What a Psychrobacter DUF2188 domain asks of an antibody

Our target is a DUF2188 domain-containing protein from Psychrobacter, a small domain shown here in full or in part.

Target: MNTKLSGNDLTLAMLERGDEQVWCAVSHKSAEHAMETIINVSSDFIMHIVAFEDGHFLCKEGGRWKYAIPIKKAELTQEEVGL

The site combines a helix carrying Asp9, Leu12, Leu15 and Glu16, strands carrying Val50, Ala51, Phe52, Glu53 and Leu58, and nearby loops that include Glu20, Asp54, Gly55 and Leu83. It is a greasy surface edged with acids. The binder is an antibody Fv, with a heavy chain (HC) and a light chain (LC).

Starting HC and LC: VH: QVQLQQSGADLVRPGASVKLSCTASGFTITNNELHWVKQRPEQGLEWIGRIFPLLGSTKYAPKFQDKATLTADTSSNTAYLQLSSLTSEDTAVYYCGRGPMPRSWGQGTTLTVSS VL: DIVMTQSQKLMSTSVGDRVSITCKASQIIDTLVAWYQQKPGQSPKPLIYLASNRHTGVPDRFTGSGSGTDFTLTINNVQSDDLADYFCLQIRYTPRTFGAGTKLELK

Co-folded model of the target and the binder:
Amino acid sequence: MNTKLSGNDLTLAMLERGDEQVWCAVSHKSAEHAMETIINVSSDFIMHIVAFEDGHFLCKEGGRWKYAIPIKKAELTQEEVGL
Amino acid sequence: QVQLQQSGADLVRPGASVKLSCTASGFTITNNELHWVKQRPEQGLEWIGRIFPLLGSTKYAPKFQDKATLTADTSSNTAYLQLSSLTSEDTAVYYCGRGPMPRSWGQGTTLTVSS
Amino acid sequence: DIVMTQSQKLMSTSVGDRVSITCKASQIIDTLVAWYQQKPGQSPKPLIYLASNRHTGVPDRFTGSGSGTDFTLTINNVQSDDLADYFCLQIRYTPRTFGAGTKLELK
């Protein structure tokens, strides 16, 4: 079955394939809240997920989160900033 | 390539302790969750617990809480399962595994507890 | 503890058949189920993760389905190499628990 993975399932699949950590937006409430938190608040809700236990993601920073949505880092180019 | 190499078969007497090893290659155990599983023919597979060395954390199934101790030596890239106060019920094959739904498994270590 | 029930301990089949191996959880566990194949004297081999996703290198004839409490591993076009024990694992709750296994044999 070729199912597109997203959200928590994608984080789990990345750990399963052997990624040592997954950079994620996190939340205790929902995947939507995790993504909104990035947009509206500081990087305090971006965590490096390293494990999964008892329905929660464990992060390198020491906390536990019910929702962890993979994100990727992007660098701005000279063109994108209009120089 | 990812590999987990477990220590060889062991024969021990009741009441003793044993320390089984699981050495990783192709990845570092520091940043990986490692699980231990017991298998007996009539009782099937039982999850013993897991260790995550980076966080210094362990978790055990309740029935193994007083039986098993999980440790890791990151300098040798080796995880250990120590079993104490051995009885015939501890005769089993023991596996280590990497990942949340373990994808990589060691070859197993057969432990026989016999008087 | 979550009980993972595989109601069929032994299934007899023929090469080319379709077989379905079931696993039922005693509580809702969403899709947090894996399936493993094990042959005598060998360590478990991963087949399916997250209920329905094949691991790399697993033939297309293996499919997983289900969510909630009822899960199925289906083997299409059974081959002699598929004769093994099959068991499920749930990871939603601690302690993690395995099904007792289903042995697949030829008629």

Numbers run sequentially along each chain, not by an antibody scheme. In the starting model, HC Arg50 formed a salt bridge with target Glu53, HC Phe52 covered Val50 and Ala51, and the HC CDR3 loop lay along the helix. Each variant was built from the running best. Structures and binding changes alike came from a structure prediction model's view of each interface, not from any measurement.

The first variant paired HC Pro100→Ile, in CDR3, with LC His55→Tyr, in CDR2. Pro100 had rested on target Leu12, Leu15 and Glu16, and His55 on Glu16. The pair was predicted to boost binding strongly, and both mutations were carried forward. Ile100 now touched Leu15 and Phe52, with a backbone H-bond to Glu16, while Tyr55 H-bonded to Glu16 and reached Leu83. The likely gain was better greasy contact, though the two mutations can't be separated.

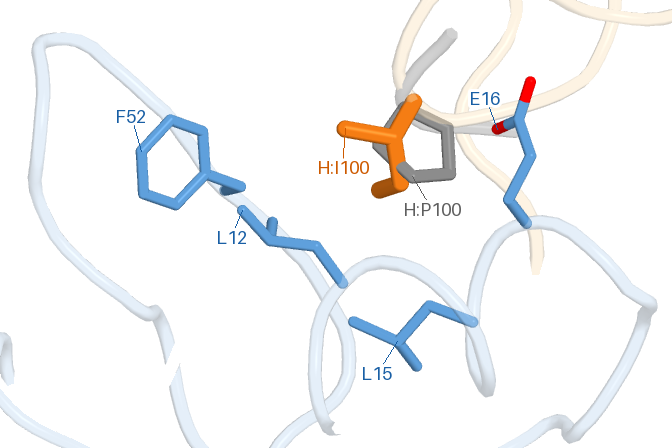
Close-up of HC Pro100→Ile near target Leu12, Leu15, Glu16 and Phe52, with the old side chain gray, the new one orange and the target blue. Each close-up shows one of several predicted models, with close polar atoms joined by dashes; only those that persist from model to model count as bonds in the text.

Next came HC Asn31→Gln and LC Leu32→Arg, both in CDR1 loops. Asn31 had sat against target Glu20, and Leu32 against Phe52. Predicted affinity was far lower, so the running best stood. Yet Gln31 gained an H-bond to Glu20, and Arg32 a salt bridge with Asp9 plus contact with Leu12. Perhaps giving up a greasy partner for Phe52 cost more than the new charge pair returned.

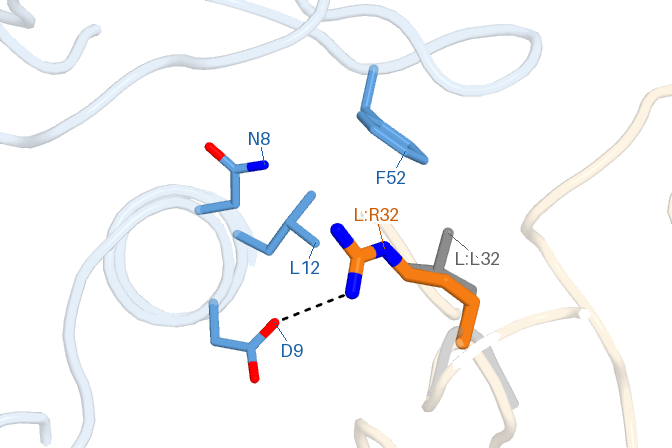
Close-up of LC Leu32→Arg near target Asp9, Leu12 and Phe52.

A further variant joined LC Tyr55→His, restoring the starting residue, to LC Arg92→Tyr in CDR3. Tyr55 had held Glu16 and Leu83. Arg92 had H-bonded to the backbone of Asp54, paired backbone to backbone with Gly55, and lain against Gly55. The variant was predicted to diminish binding severely, and neither mutation was kept. The model placed neither new side chain reliably, so there were no contacts to explain the drop.

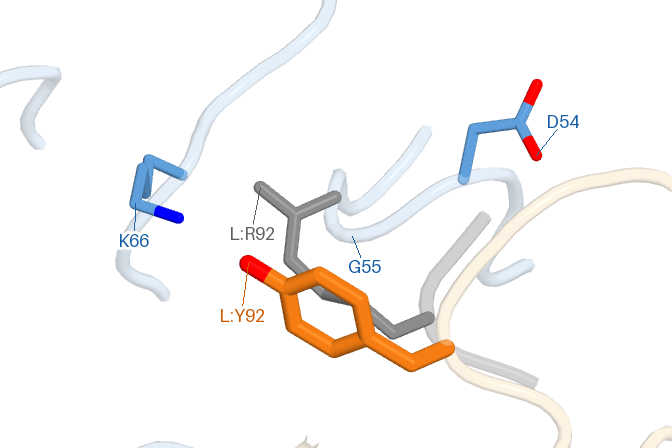
Close-up of LC Arg92→Tyr near target Asp54, Gly55 and Lys66.

HC Pro102→Ala and LC Tyr49→Pro were then tried together. Pro102 made only light contact with target Glu16, while Tyr49, a framework residue, lay on Leu83. Predicted affinity fell steeply, and the running best was unchanged. The new residues had no dependable placement. Losing the aromatic ring beside Leu83 may have hurt, but the pair leaves that open.

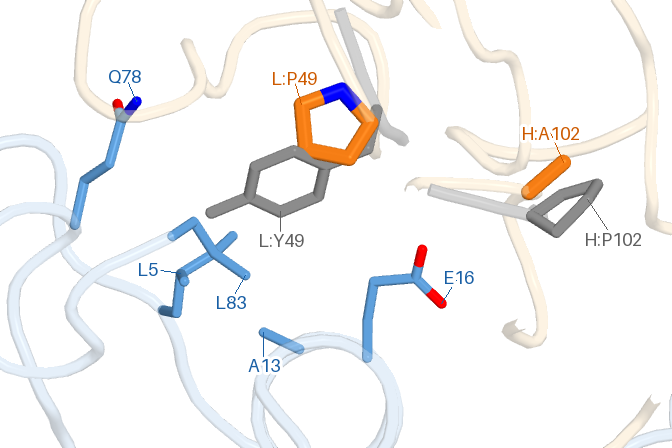
Close-up of LC Tyr49→Pro and HC Pro102→Ala near target Glu16 and Leu83.

Another variant combined HC Glu33→Gln, in CDR1, with HC Ile100→Pro. Glu33 touched target Ala51 and H-bonded to the backbone of Phe52; Ile100 held Leu15, Phe52 and the Glu16 backbone H-bond. Binding was predicted to be much weaker, and both mutations were dropped. Gln33 kept its predecessor's contacts. Pro100 returned to Leu12, Leu15 and Glu16 but gave up Phe52 and the backbone H-bond, a plausible part of the loss. Elsewhere, LC Asn53 lost Gln78 and LC Tyr55 lost Leu83, despite a new salt bridge from HC Lys59 to Asp54.

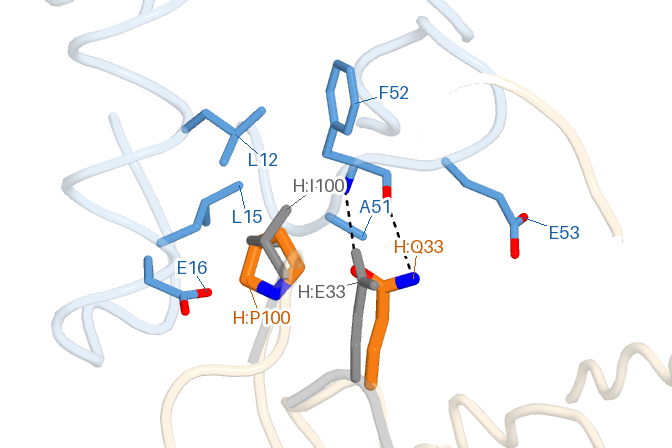
Close-up of HC Ile100→Pro and HC Glu33→Gln near target Leu15, Glu16, Ala51 and Phe52.

LC Val33→Leu was paired with LC Arg92→Tyr. Val33 had no steady contact with the target; Arg92 had the Asp54 and Gly55 contacts already described. The model predicted a large loss of affinity, leaving the running best in place. Neither new side chain could be positioned with confidence, so the cause stays unclear.

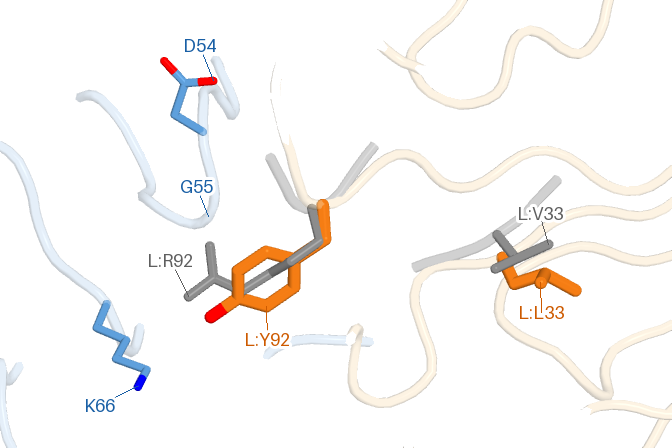
Close-up of LC Arg92→Tyr and LC Val33→Leu near target Asp54, Gly55 and Lys66.

On the heavy chain, Glu33→Lys was combined with Phe52→Tyr. Glu33 served Ala51 and the Phe52 backbone, and HC Phe52 covered Val50 and Ala51. This variant, too, was predicted to bind far less well, and it was set aside. No trustworthy placement emerged for either residue. Reversing the charge at 33 and adding a polar hydroxyl at a greasy contact are both possible causes.

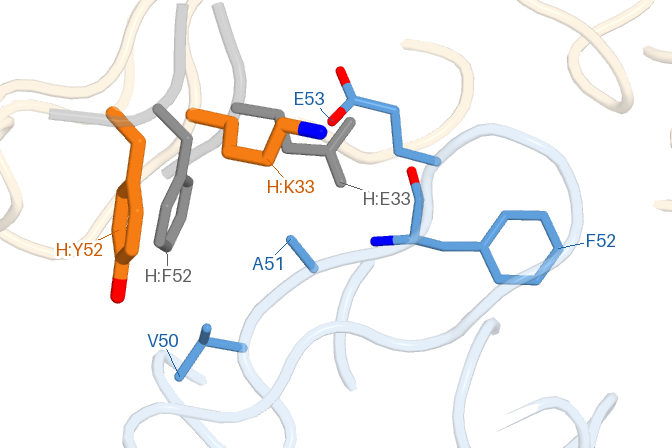
Close-up of HC Glu33→Lys and HC Phe52→Tyr near target Val50, Ala51, Phe52 and Glu53.

HC Ile100→Val was then joined to LC Ile91→Phe, both in CDR3 loops. Ile100 touched target Leu15 and Phe52 and made its backbone H-bond to Glu16; Ile91 lay against Phe52. Predicted affinity was higher, a clear gain, and both mutations entered the running best. Val100 and Phe91 kept the same listed contacts. An aromatic ring facing Phe52 may suit this spot, but the contacts don't show which mutation helped.

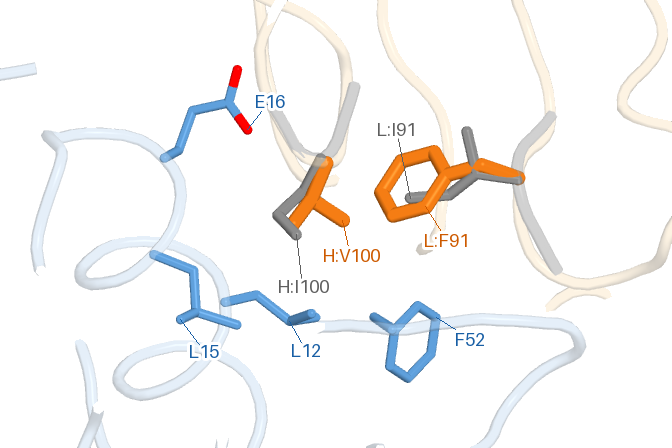
Close-up of HC Ile100→Val and LC Ile91→Phe near target Leu12, Leu15, Glu16 and Phe52.

With that background, LC Thr31→Ala accompanied LC Phe91→Trp. Thr31 had only brushed target Asp9, while Phe91 lay on Phe52. The change was predicted to diminish binding greatly, so Thr31 and Phe91 stayed. Neither replacement had a reliable position. Tryptophan's extra bulk may not fit here, though alanine's share is unknown.

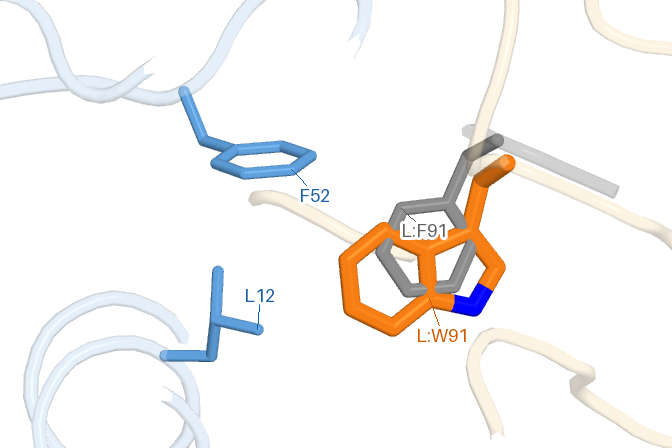
Close-up of LC Phe91→Trp near target Leu12 and Phe52.

HC Lys59→Ile, in CDR2, was tested alongside HC Pro102→Lys. Lys59 lay along target Glu53, and Pro102 grazed Glu16. Predicted affinity dropped sharply, and the running best held. The new side chains could not be placed securely. Isoleucine removes a positive charge from beside acidic Glu53, a reasonable suspect.

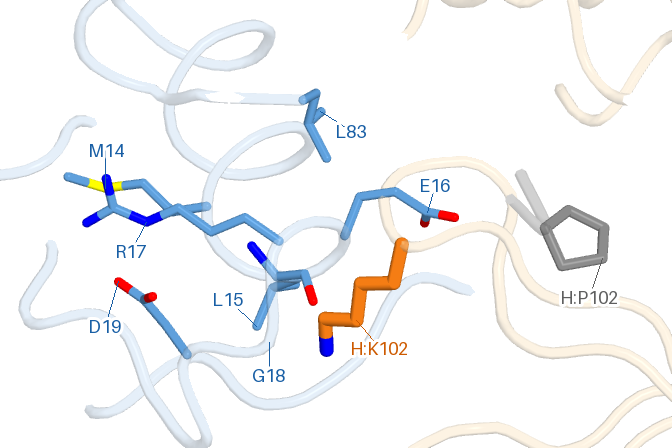
Close-up of HC Pro102→Lys near target Glu16, Arg17 and Leu83, with the variant laid onto the earlier design's pose.

HC Asn31→His came with LC Arg92→Leu. Asn31 rested on target Glu20; Arg92 now had its backbone pairing with Gly55 and contact with that glycine. The pair was predicted to weaken binding heavily and was not adopted. His31 still met Glu20, and Leu92 kept the backbone pairing but not the Gly55 packing. HC Leu54 also lost Lys60. These modest changes hardly account for so large a drop.

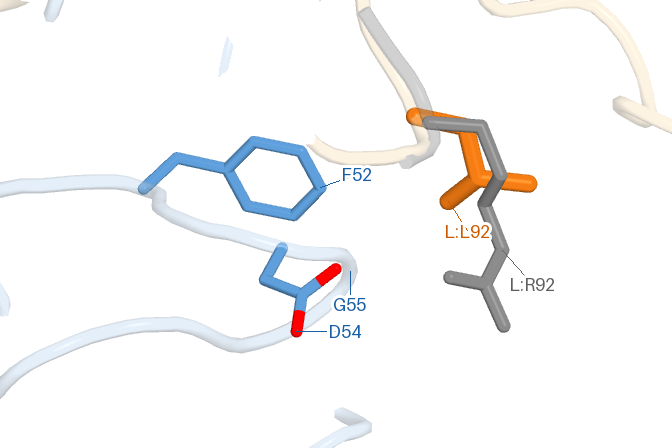
Close-up of LC Arg92→Leu near target Phe52, Asp54 and Gly55.

The same LC Arg92→Leu was also paired with HC Arg103→Ser, in CDR3. Arg103 made a backbone H-bond to target Glu16 and lay against Glu16 and Leu83. Again the prediction was much poorer, and both arginines remained. No contacts could be read with confidence. Serine is shorter and uncharged, so a weaker hold on Glu16 is one possibility.

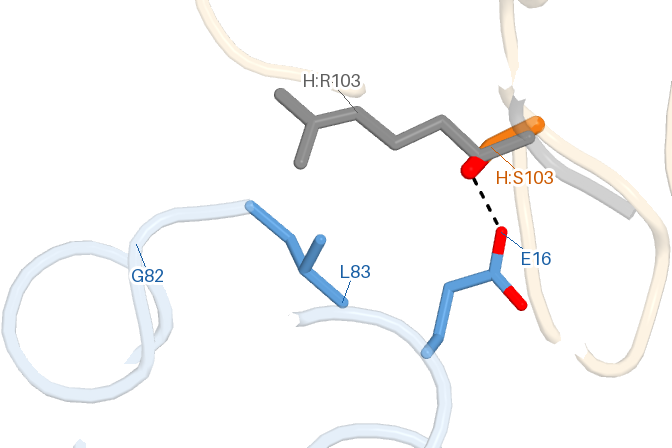
Close-up of HC Arg103→Ser near target Glu16, Gly82 and Leu83.

HC Arg103→Ser appeared once more, this time with HC Glu33→Phe. The old residues held Glu16 and Leu83 at 103, and Ala51 and the Phe52 backbone at 33. Predicted affinity was far lower, and the running best survived. Ser103 kept the backbone H-bond and added another to Glu16, but lost Leu83. Phe33 met Ala51 and Glu53 without the H-bond to Phe52, which a hydrocarbon side chain cannot replace. That may explain part of the fall.

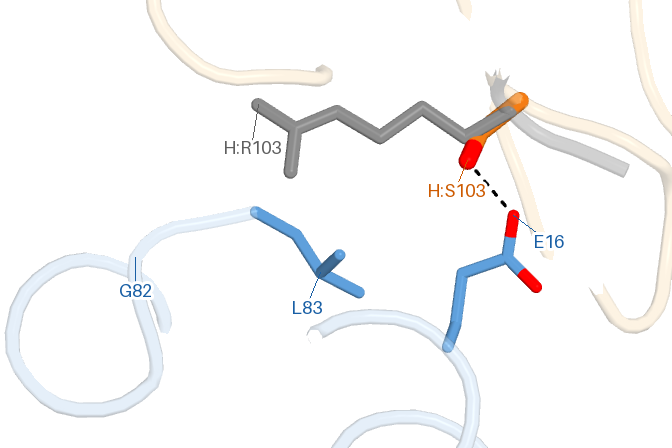
Close-up of HC Arg103→Ser near target Glu16, Gly82 and Leu83.

Another pairing set HC Pro102→Ile beside LC Arg92→Tyr. Pro102 touched Glu16 lightly, and Arg92 lined Gly55. Binding was predicted to be weaker, though less drastically than in the other setbacks, and neither mutation was retained. Ile102 gained a backbone H-bond to Glu16, and Tyr92 kept both Gly55 contacts. However, LC Leu50 lost Leu12 and LC Phe91 lost Phe52, so reduced greasy contact is a likely contributor.

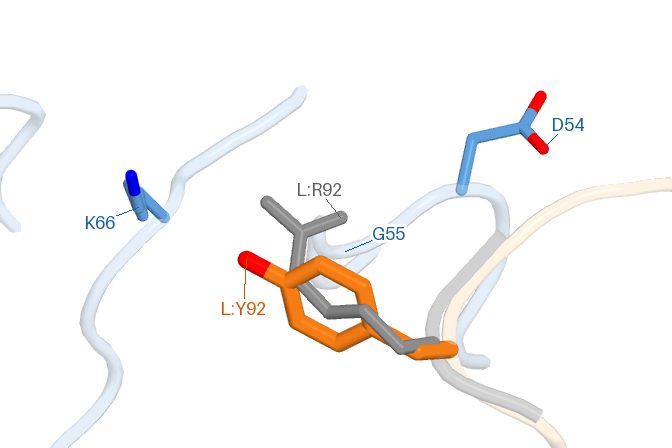
Close-up of LC Arg92→Tyr near target Asp54, Gly55 and Lys66.

HC Glu33→Pro was joined by LC Arg96→Gly, in CDR3. Glu33 had its usual Ala51 and Phe52 contacts; Arg96 only skimmed Phe52. The model predicted a severe loss, and the running best was kept. Pro33 barely met Val50 and Ala51, and Gly96 met nothing steadily. New H-bonds from HC Asn31 and Asn32 to Glu20 did not compensate. Losing the polar side chain at 33 is a plausible reason.

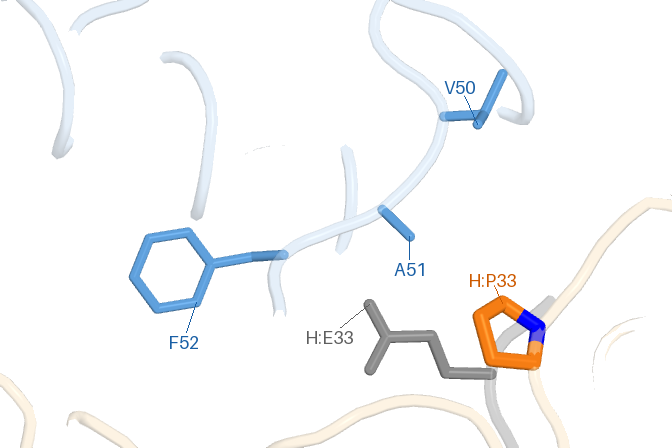
Close-up of HC Glu33→Pro near target Val50, Ala51 and Phe52.

LC Tyr49→Arg and LC Phe91→Arg formed one more variant. Tyr49 lay on target Leu83, and Phe91 on Phe52. It was predicted to diminish binding drastically, and both aromatics stayed. The arginines had no dependable placement. Charged side chains probably suit these greasy contacts poorly.

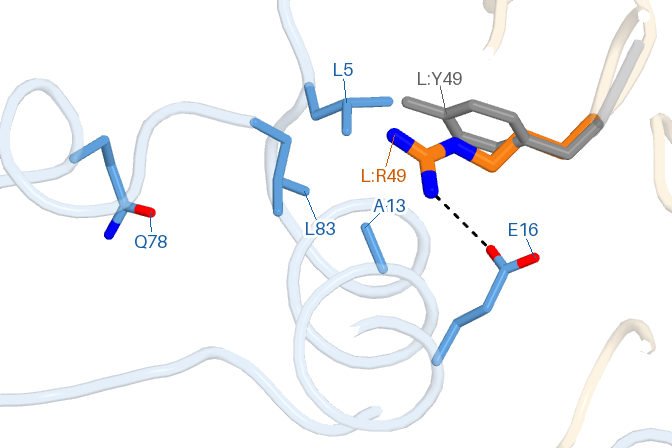
Close-up of LC Tyr49→Arg near target Ala13, Glu16 and Leu83.

The overall best was therefore the start plus HC Pro100→Val, LC His55→Tyr and LC Ile91→Phe. Its predicted affinity was far higher than the start's, and the modelled interface was moderately confident.

Final HC and LC: VH: QVQLQQSGADLVRPGASVKLSCTASGFTITNNELHWVKQRPEQGLEWIGRIFPLLGSTKYAPKFQDKATLTADTSSNTAYLQLSSLTSEDTAVYYCGRGVMPRSWGQGTTLTVSS VL: DIVMTQSQKLMSTSVGDRVSITCKASQIIDTLVAWYQQKPGQSPKPLIYLASNRYTGVPDRFTGSGSGTDFTLTINNVQSDDLADYFCLQFRYTPRTFGAGTKLELK

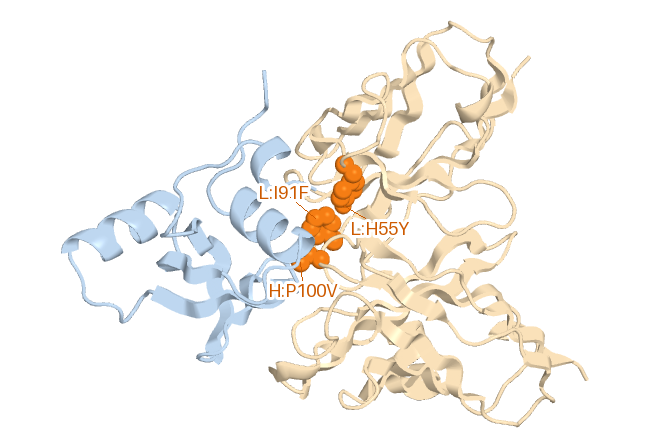
The whole final complex, with the target pale blue, the binder pale orange and the side chains that differ from the start shown as orange spheres.

So what does this target want? The predictions favor greasy side chains over its hydrophobic patch: a branched aliphatic at HC 100 facing Leu15 and Phe52, an aromatic the size of phenylalanine at LC 91, and tyrosines at LC 49 and 55 near Leu83. HC Phe52 and LC Leu32 also look worth keeping. Around that patch they favor polar and charged anchors: HC Glu33 for the Phe52 backbone, HC Arg50 and Lys59 beside Glu53, HC Arg103 at Glu16, and LC Arg92 at Gly55.

The predictions advise against proline at HC 100, arginine at LC 32, 49 or 91, tryptophan at LC 91, and the replacements tried at HC 33, HC 103 and LC 92. HC Pro102 touches little, yet every variant that changed it was predicted to be weaker. Because mutations always came in pairs, these are leanings about positions, not proof about single residues, and whether any of these designs truly binds remains unknown.